The starting design is a nanobody modelled against the protein component of ribonuclease P from Pigmentibacter. The structures and binding effects described here are all computed, and none is measured.

Target: MQNQTNFLIEKIENFSLFFEKARKIKTNYFLFYFQVNNSLIDSSVLKYAIISSKKGVHKRAVKRNKARRRIRHALFSVLKTFDLPSEIALDIVFMANRSVLSVTWEQLLEEISLILQKSLKEKEKGFERK

Starting nanobody: QVQLQESGGGLVQAGGSLRLSCAKSGRTGPTHIWGWFRQAPGKEREFVAAIKVSSDRQNYADSVKGRFTILRDKGMNTAYLQMNSLEPEDTAVYYCAAYEKNSKDGFLDRFWGQGTQVTVSS

This is the structural model for those sequences.
């Protein structure tokens, strides 16, 4: 069996410091904000948030909640097999856009996998390659 | 439910030493990482020290390097923080953290203790 992940996953609680330093990537289904740092606990840590606004997604709360759930479930599905480097602290925020409501599950998984890989390549450019 | 109980806090004069203890009990799996954090009044909780059980690799905040040592009992559910050369700015509530691997999904779960007060007087 494949080795399972050994990292902590938490929700982001304080956004003000995050958005000051985060990088941004636009995708077809969401804006993706991220910041990569060294982990303090000798294991990888991922902190996340998923934002679903009336303007960006839909005026009805049911639709906004669906967008958040689709991103969250896709994120956790990708993370079960995703190979984070050790000692990484990755903070990420998804700002959903309405296309998340209609994208296929496979396309959503693929996009989240790709954007996570891209965020780690940005860290590698700031640190020597592993 | 995992429960963490800190002990060993108290009042100490600058230059003194304290040893904090943290016992983990309840429904518990193997500990993957032990951590110590602290929170002074009006400030955010900050990292102090961590030890990874599989390797005994230790990490420390710059403000405590050389003065604090994180320790653990091998095979036991107990960790310690030896604090030497204490300074008034070390005054804080100290929290123990334990990280366990979740058997359902393989991610880490973190558990917090209730905290123990350390006060360093000048």
């Amino acid at each position: 069996m494949q080795n399972q992940t050994n990292f902590l996953i938490e929700k982001i609680e304080n956004f003000s410091l995050f958005f000051e330093k985060a990088r941004k990537i636009k995708t077809n289904y969401f804006l993706f904000y991220f910041q990569v740092n060294n982990s303090l606990i000798d294991s990888s840590v991922l902190k996340y948030a998923i934002i679903s606004s009336k303007k960006g997604v839909h005026k009805r709360a049911v639709k906004r909640n669906k967008a958040r759930r689709r991103i969250r479930h896709a994120l956790f599905s990708v993370l079960k097999t995703f190979d984070l480097p050790s000692e990484i602290a990755l903070d990420i925020v998804f700002m959903a856009n309405r296309s998340v409501l209609s994208v296929t599950w496979e396309q959503l998984l693929e996009e989240i996998s790709l954007i996570l890989q891209k965020s780690l390549k940005e860290k590698e450019k700031g640190f020597e390659r592993k | 439910q995992v429960q963490l109980q800190e002990s060993g806090g108290g009042l100490v004069q600058a230059g003194g030493s304290l040893r904090l203890s943290c016992a983990k009990s309840g429904r518990t799996g193997p500990t993957h990482i032990w951590g110590w954090f602290r929170q002074a009044p009006g400030k955010e909780r900050e990292f102090v020290a961590a030890i990874k059980v599989s390797s005994d690799r230790q990490n420390y905040a710059d403000s405590v390097k050389g003065r604090f040592t994180i320790l653990r009992d091998k095979g036991m559910n107990t960790a310690y923080l030896q604090m030497n050369s204490l300074e008034p700015e070390d005054t804080a509530v100290y929290y123990c953290a334990a990280y366990e691997k979740n058997s359902k999904d393989g991610f880490l779960d973190r558990f917090w203790g209730q905290g123990t007060q350390v006060t360093v007087s000048s």

Numbering runs sequentially along each chain, without an antibody scheme. In CDR3, F107 nestles against target F7, I9, L79 and K80, while L108 lies along target N6, F7 and L8, sharing a backbone hydrogen bond with F7. In CDR2, K52 meets target D42, and R57 forms salt bridges with target D42 and E87. Binder I33, F47 and A50 cover the target's L40–I41 pair.

Each candidate makes its swaps in the incumbent, the best nanobody so far, and is judged against it.

## Candidate 1

The pair I33M and R110Y is predicted to destabilize the complex, so the starting design stays. In it, I33 in CDR1 touches target I41, and R110 in CDR3 rests on target L8 and pairs with E10. Tyrosine cannot keep that salt bridge, a plausible cost, although the candidate's position is too uncertain to show new contacts.

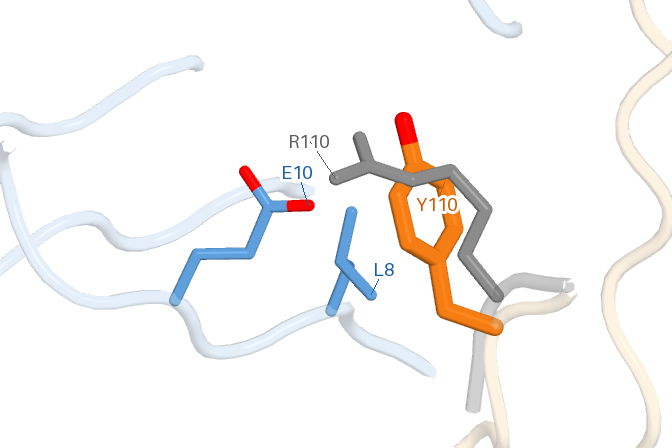
R110Y overlaid on the incumbent's pose near target L8 and E10, with the old side chain gray, the new one orange and target residues blue. Dashes in these pictures mark polar contacts in a single prediction; the text goes by what most predictions agree on, which may be fewer bonds.

## Candidate 2

Together, S55T, Q58T and D105T are predicted to stabilize the complex, and all carry forward. In CDR2, position 55 still grazes target D42 and position 58 still has no lasting partner. In CDR3, position 105 trades a faint contact with target K80 for one with T5. These contacts do not explain the gain.

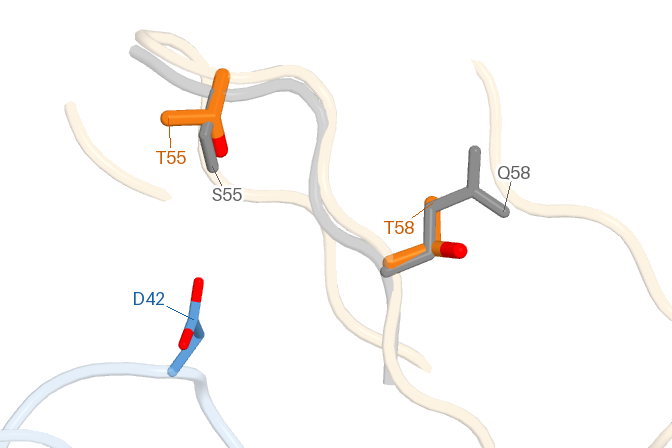
S55T and Q58T, with target D42.

## Candidate 3

Y99S, K101Y and L108V, all in CDR3, are predicted to destabilize the complex greatly and are dropped. The incumbent's Y99 contacts target L8 and I41, K101 meets target N6, and L108 covers target F7 and L8. No reliable placement emerges, but the shorter serine and valine may leave this nonpolar surface poorly covered.

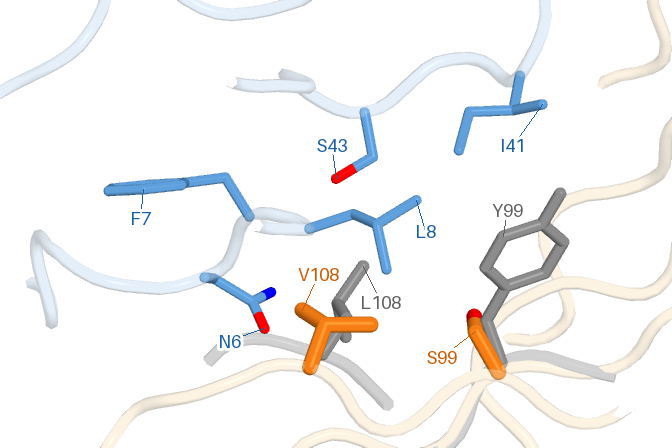
L108V and Y99S overlaid on the incumbent's pose, with target N6, F7, L8 and I41.

## Candidate 4

Strong destabilization is predicted for R57H with F107I, and the incumbent stands. Histidine, short and mostly neutral, is unlikely to keep the salt bridges to target D42 and E87. Isoleucine lacks the broad ring that spans target F7, I9 and L79. Either loss could matter, and the new geometry is unresolved.

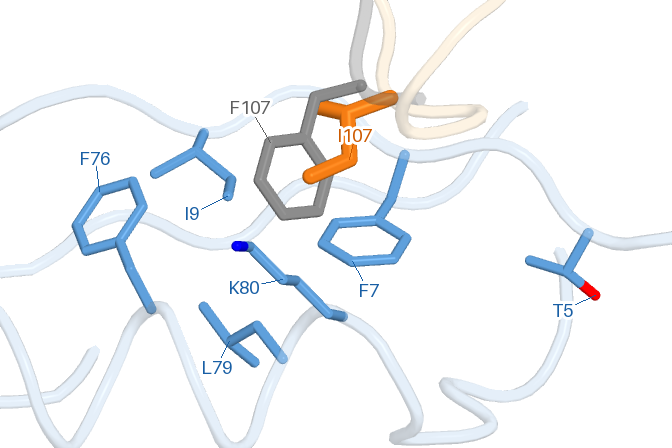
F107I among target T5, F7, I9, F76, L79 and K80.

## Candidate 5

Combining Y99R and L108D is predicted to destabilize the complex severely, leaving no dependable arrangement, and neither is kept. Both original side chains lie against target L8. Charges there would probably pay to shed water while gaining little from a hydrophobic neighbour.

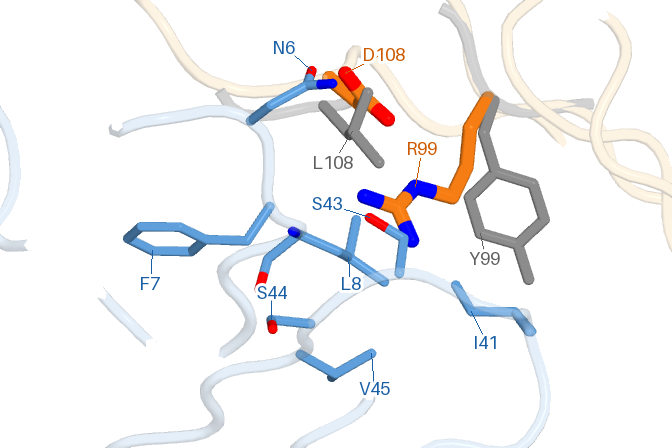
Y99R and L108D superimposed on the incumbent's pose, with target F7, L8 and I41.

## Candidate 6

R57D and G106E are predicted to destabilize the complex sharply and are discarded. Their contacts cannot be trusted, but aspartate would face target D42 and E87 with a like charge. G106 in CDR3 skims target T5, N6 and F7, where a glutamate may not fit.

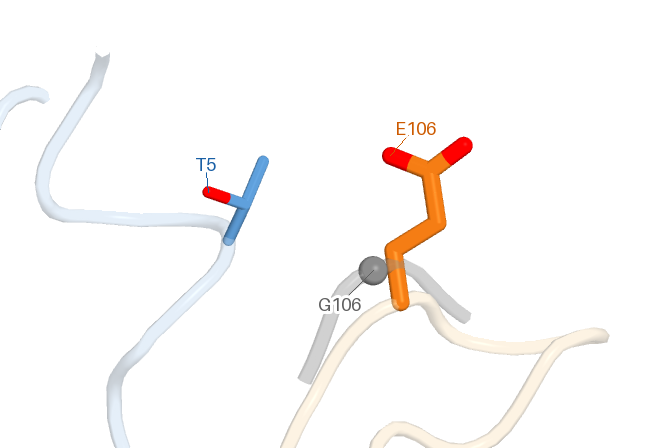
G106E beside target T5.

## Candidate 7

With K52L and R57E, the prediction is a much less stable complex of uncertain geometry, so the incumbent remains. Its K52 donates a hydrogen bond to the target D42 backbone, which leucine's side chain cannot do. Glutamate reverses the charge facing target D42 and E87, presumably turning attraction into repulsion.

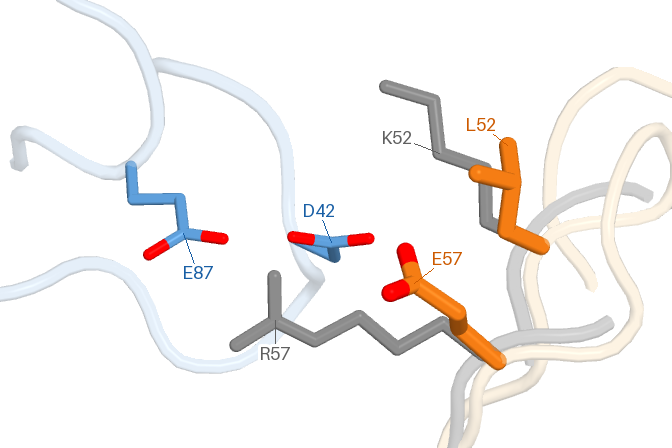
R57E and K52L laid over the incumbent's pose, with target D42 and E87.

## Candidate 8

H32E plus Y99I is predicted to stabilize the complex, giving a new incumbent. Position 32 in CDR1 has no persistent contact before or after. I99 stays nonpolar but meets target L8 and I41 more lightly than tyrosine. Elsewhere, I33 gains target S43, F47 gains target I41, and R110 approaches the similarly charged target K47. The smaller residue may let the interface resettle, though neither swap can take sole credit.

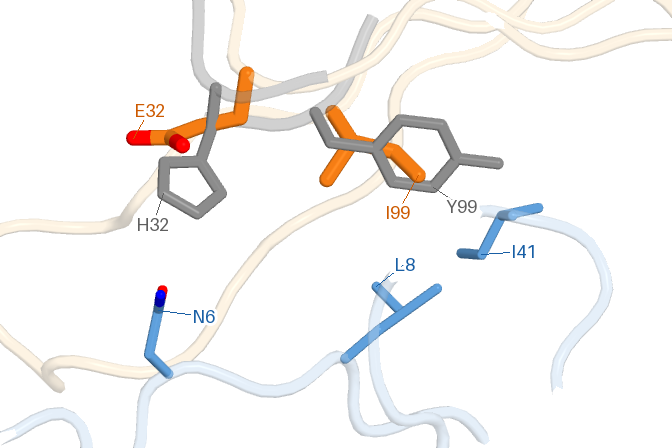
Y99I and H32E, with target N6, L8 and I41.

## Candidate 9

I33Y, G106F and F107L bring a large predicted destabilization and are set aside. In the incumbent, I33 touches target S43 and the G106 backbone hydrogen-bonds to target T5. Aromatic rings might crowd both sites, while leucine may underfill the space beside target F7, I9 and L79. The model is too unsettled to distinguish these explanations.

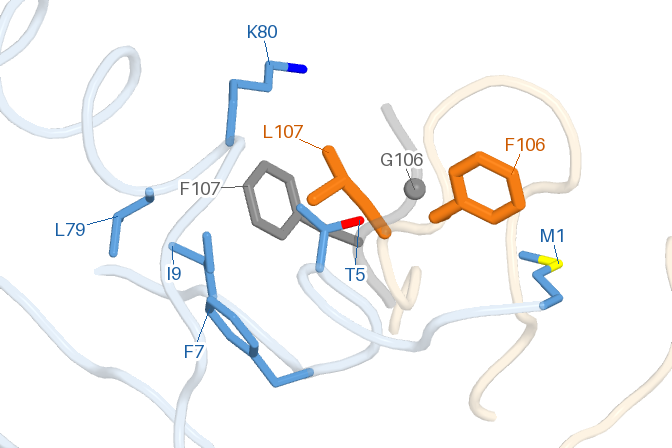
F107L and G106F overlaid on the incumbent's pose, with target T5, F7, I9 and L79.

## Candidate 10

Introducing L108E and R110H is predicted to destabilize the complex heavily, with no clear docking, and the incumbent holds. Both original residues cover target L8. Glutamate would put charge on that hydrophobic side chain, and histidine would probably forfeit the salt bridge to target E10.

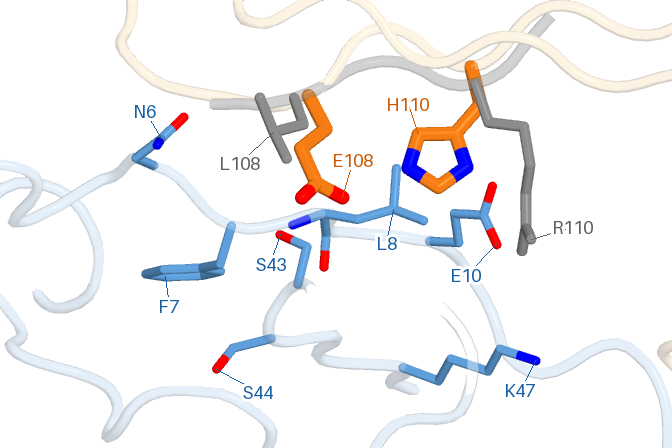
L108E and R110H placed on the incumbent's pose, with target F7, L8, E10 and K47.

## Candidate 11

For R57A, G106F and F107I, a major loss of stability is predicted, and none advances. Alanine cannot keep the salt bridge to target E87. The CDR3 swaps shift the aromatic ring back one position, which may disturb the hydrogen bond to target T5 and loosen the fit against I9 and L79. The new contacts remain undetermined.

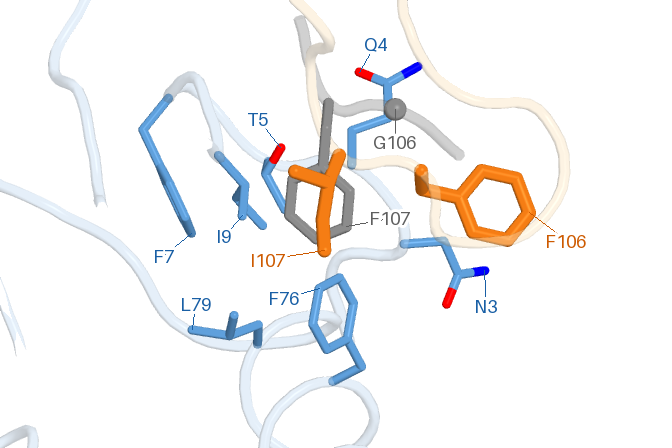
F107I and G106F near target T5, F7, I9, F76 and L79.

## Candidate 12

G106R, F107L and L108G are predicted to destabilize the complex greatly and are left behind. This stretch follows the target from T5 to I9. Although the candidate cannot be placed reliably, losing the ring at 107 and the side chain at 108 probably strips away hydrophobic contact, and glycine's flexibility may weaken the backbone pairing with target F7.

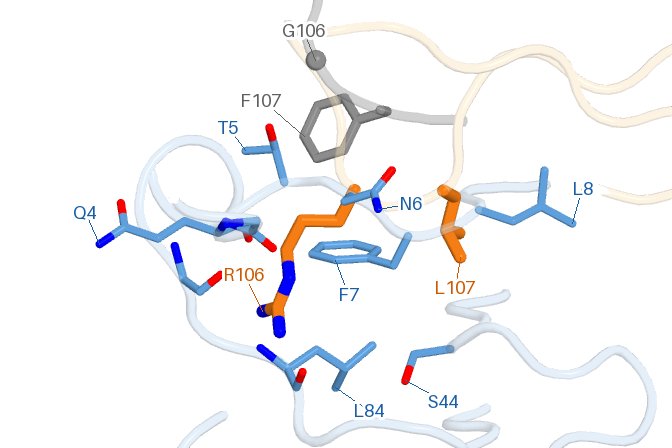
F107L and G106R superimposed on the incumbent's pose, with target T5, N6, F7 and L8.

## Candidate 13

K52R and D109E are predicted to stabilize the complex and join the incumbent. R52 keeps the hydrogen bond to the target D42 backbone and adds a salt bridge to its side chain, while E109 in CDR3 only brushes target L8, as aspartate does. Arginine's reach and multiple donors make it the likelier contributor, but it is not tested alone.

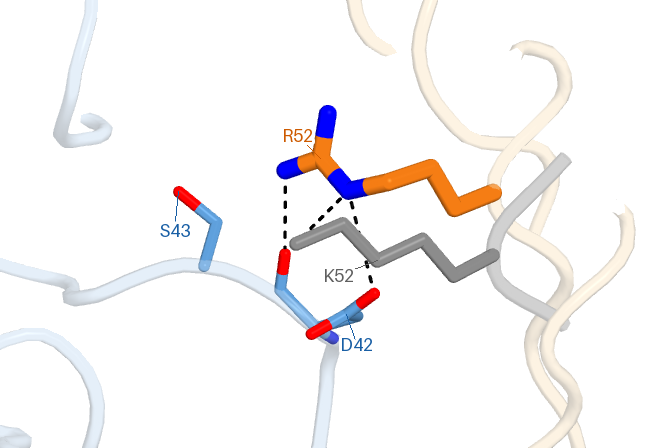
K52R with target D42 and S43.

## Candidate 14

Pairing I33N with N59K is predicted to destabilize the complex, so neither stays. N33 turns a glancing contact with target S43 into a hydrogen bond. In CDR2, K59 moves a hydrogen bond from the target L40 backbone to that of I41, leans on I41 and D42, and pairs with E87. Binder F107 gains target F76, but A50 loses target I41. That loss, or the cost of burying polar groups, may outweigh the additions.

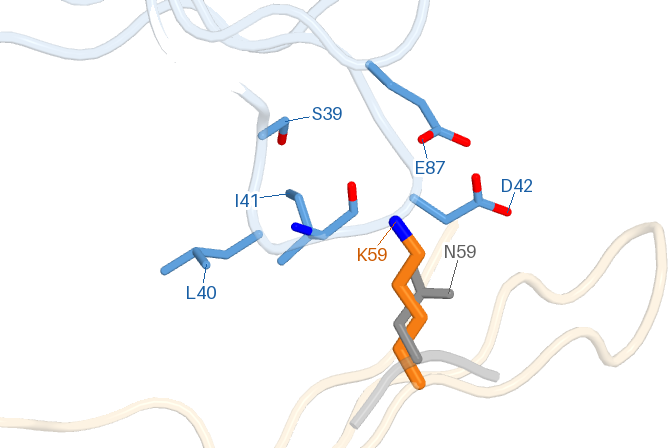
N59K with target L40, I41, D42 and E87.

## Candidate 15

A steep drop in predicted stability follows K101R, F107L and E109Y, and the incumbent is unchanged. Its K101 and E109 scarcely reach target T5 and L8, respectively, whereas F107 sits against target F7, I9, L79 and K80. Losing the ring is thus the leading suspect, though no trustworthy structure supports this.

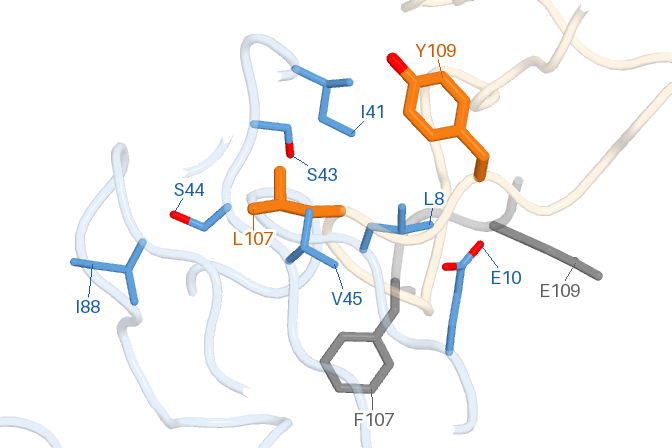
F107L and E109Y laid over the incumbent's pose, with target L8, E10 and I41.

## Candidate 16

G29L, D56G and E100Q, one in each CDR, are predicted to stabilize the complex and are kept. None of these positions steadily touches the target, before or after. Binder N59 gains contact with target I41 and a hydrogen bond to the D42 backbone, while binder F47 loses target I41. The effect may be indirect, through loop shape.

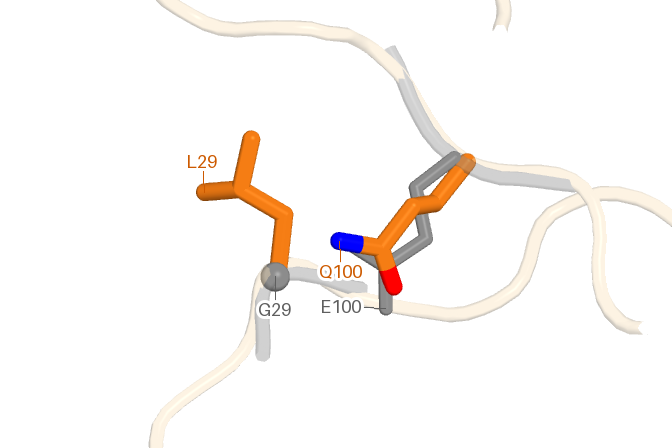
G29L and E100Q, with no target residue near enough to draw.

## The resulting design

Candidate 16 is the best overall, with a confidently modelled interface and a predicted complex far more stable than at the start. It carries G29L, H32E, K52R, S55T, D56G, Q58T, Y99I, E100Q, D105T and D109E.

Final nanobody: QVQLQESGGGLVQAGGSLRLSCAKSGRTLPTEIWGWFRQAPGKEREFVAAIRVSTGRTNYADSVKGRFTILRDKGMNTAYLQMNSLEPEDTAVYYCAAIQKNSKTGFLERFWGQGTQVTVSS

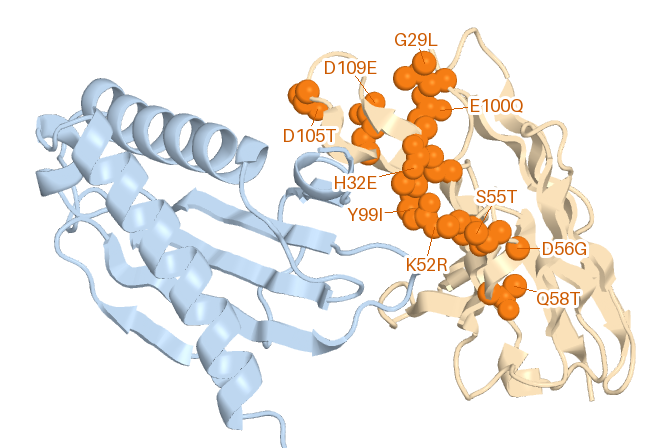
The final complex, with the target pale blue, the binder pale orange and side chains changed from the start as orange spheres.

## What the target favors

Every candidate combines swaps, so preferences at single positions are inferred. In CDR3, the predictions favor glycine at 106, phenylalanine at 107 against target F7, I9, F76 and L79, and leucine at 108, covering target L8 and pairing its backbone with F7 and I9. A nonpolar side chain at 99 and arginine at 110, bridging to target E10, complete this patch.

In CDR2, they favor arginines at 52 and 57 facing the acidic target D42 and E87, with binder F47, A50 and N59 covering target L40 and I41. They argue against removing or reversing the positive charges, adding bulk at 106, replacing the ring at 107, or shrinking or charging 108. The predicted gains come from keeping these anchors and adjusting the residues around them.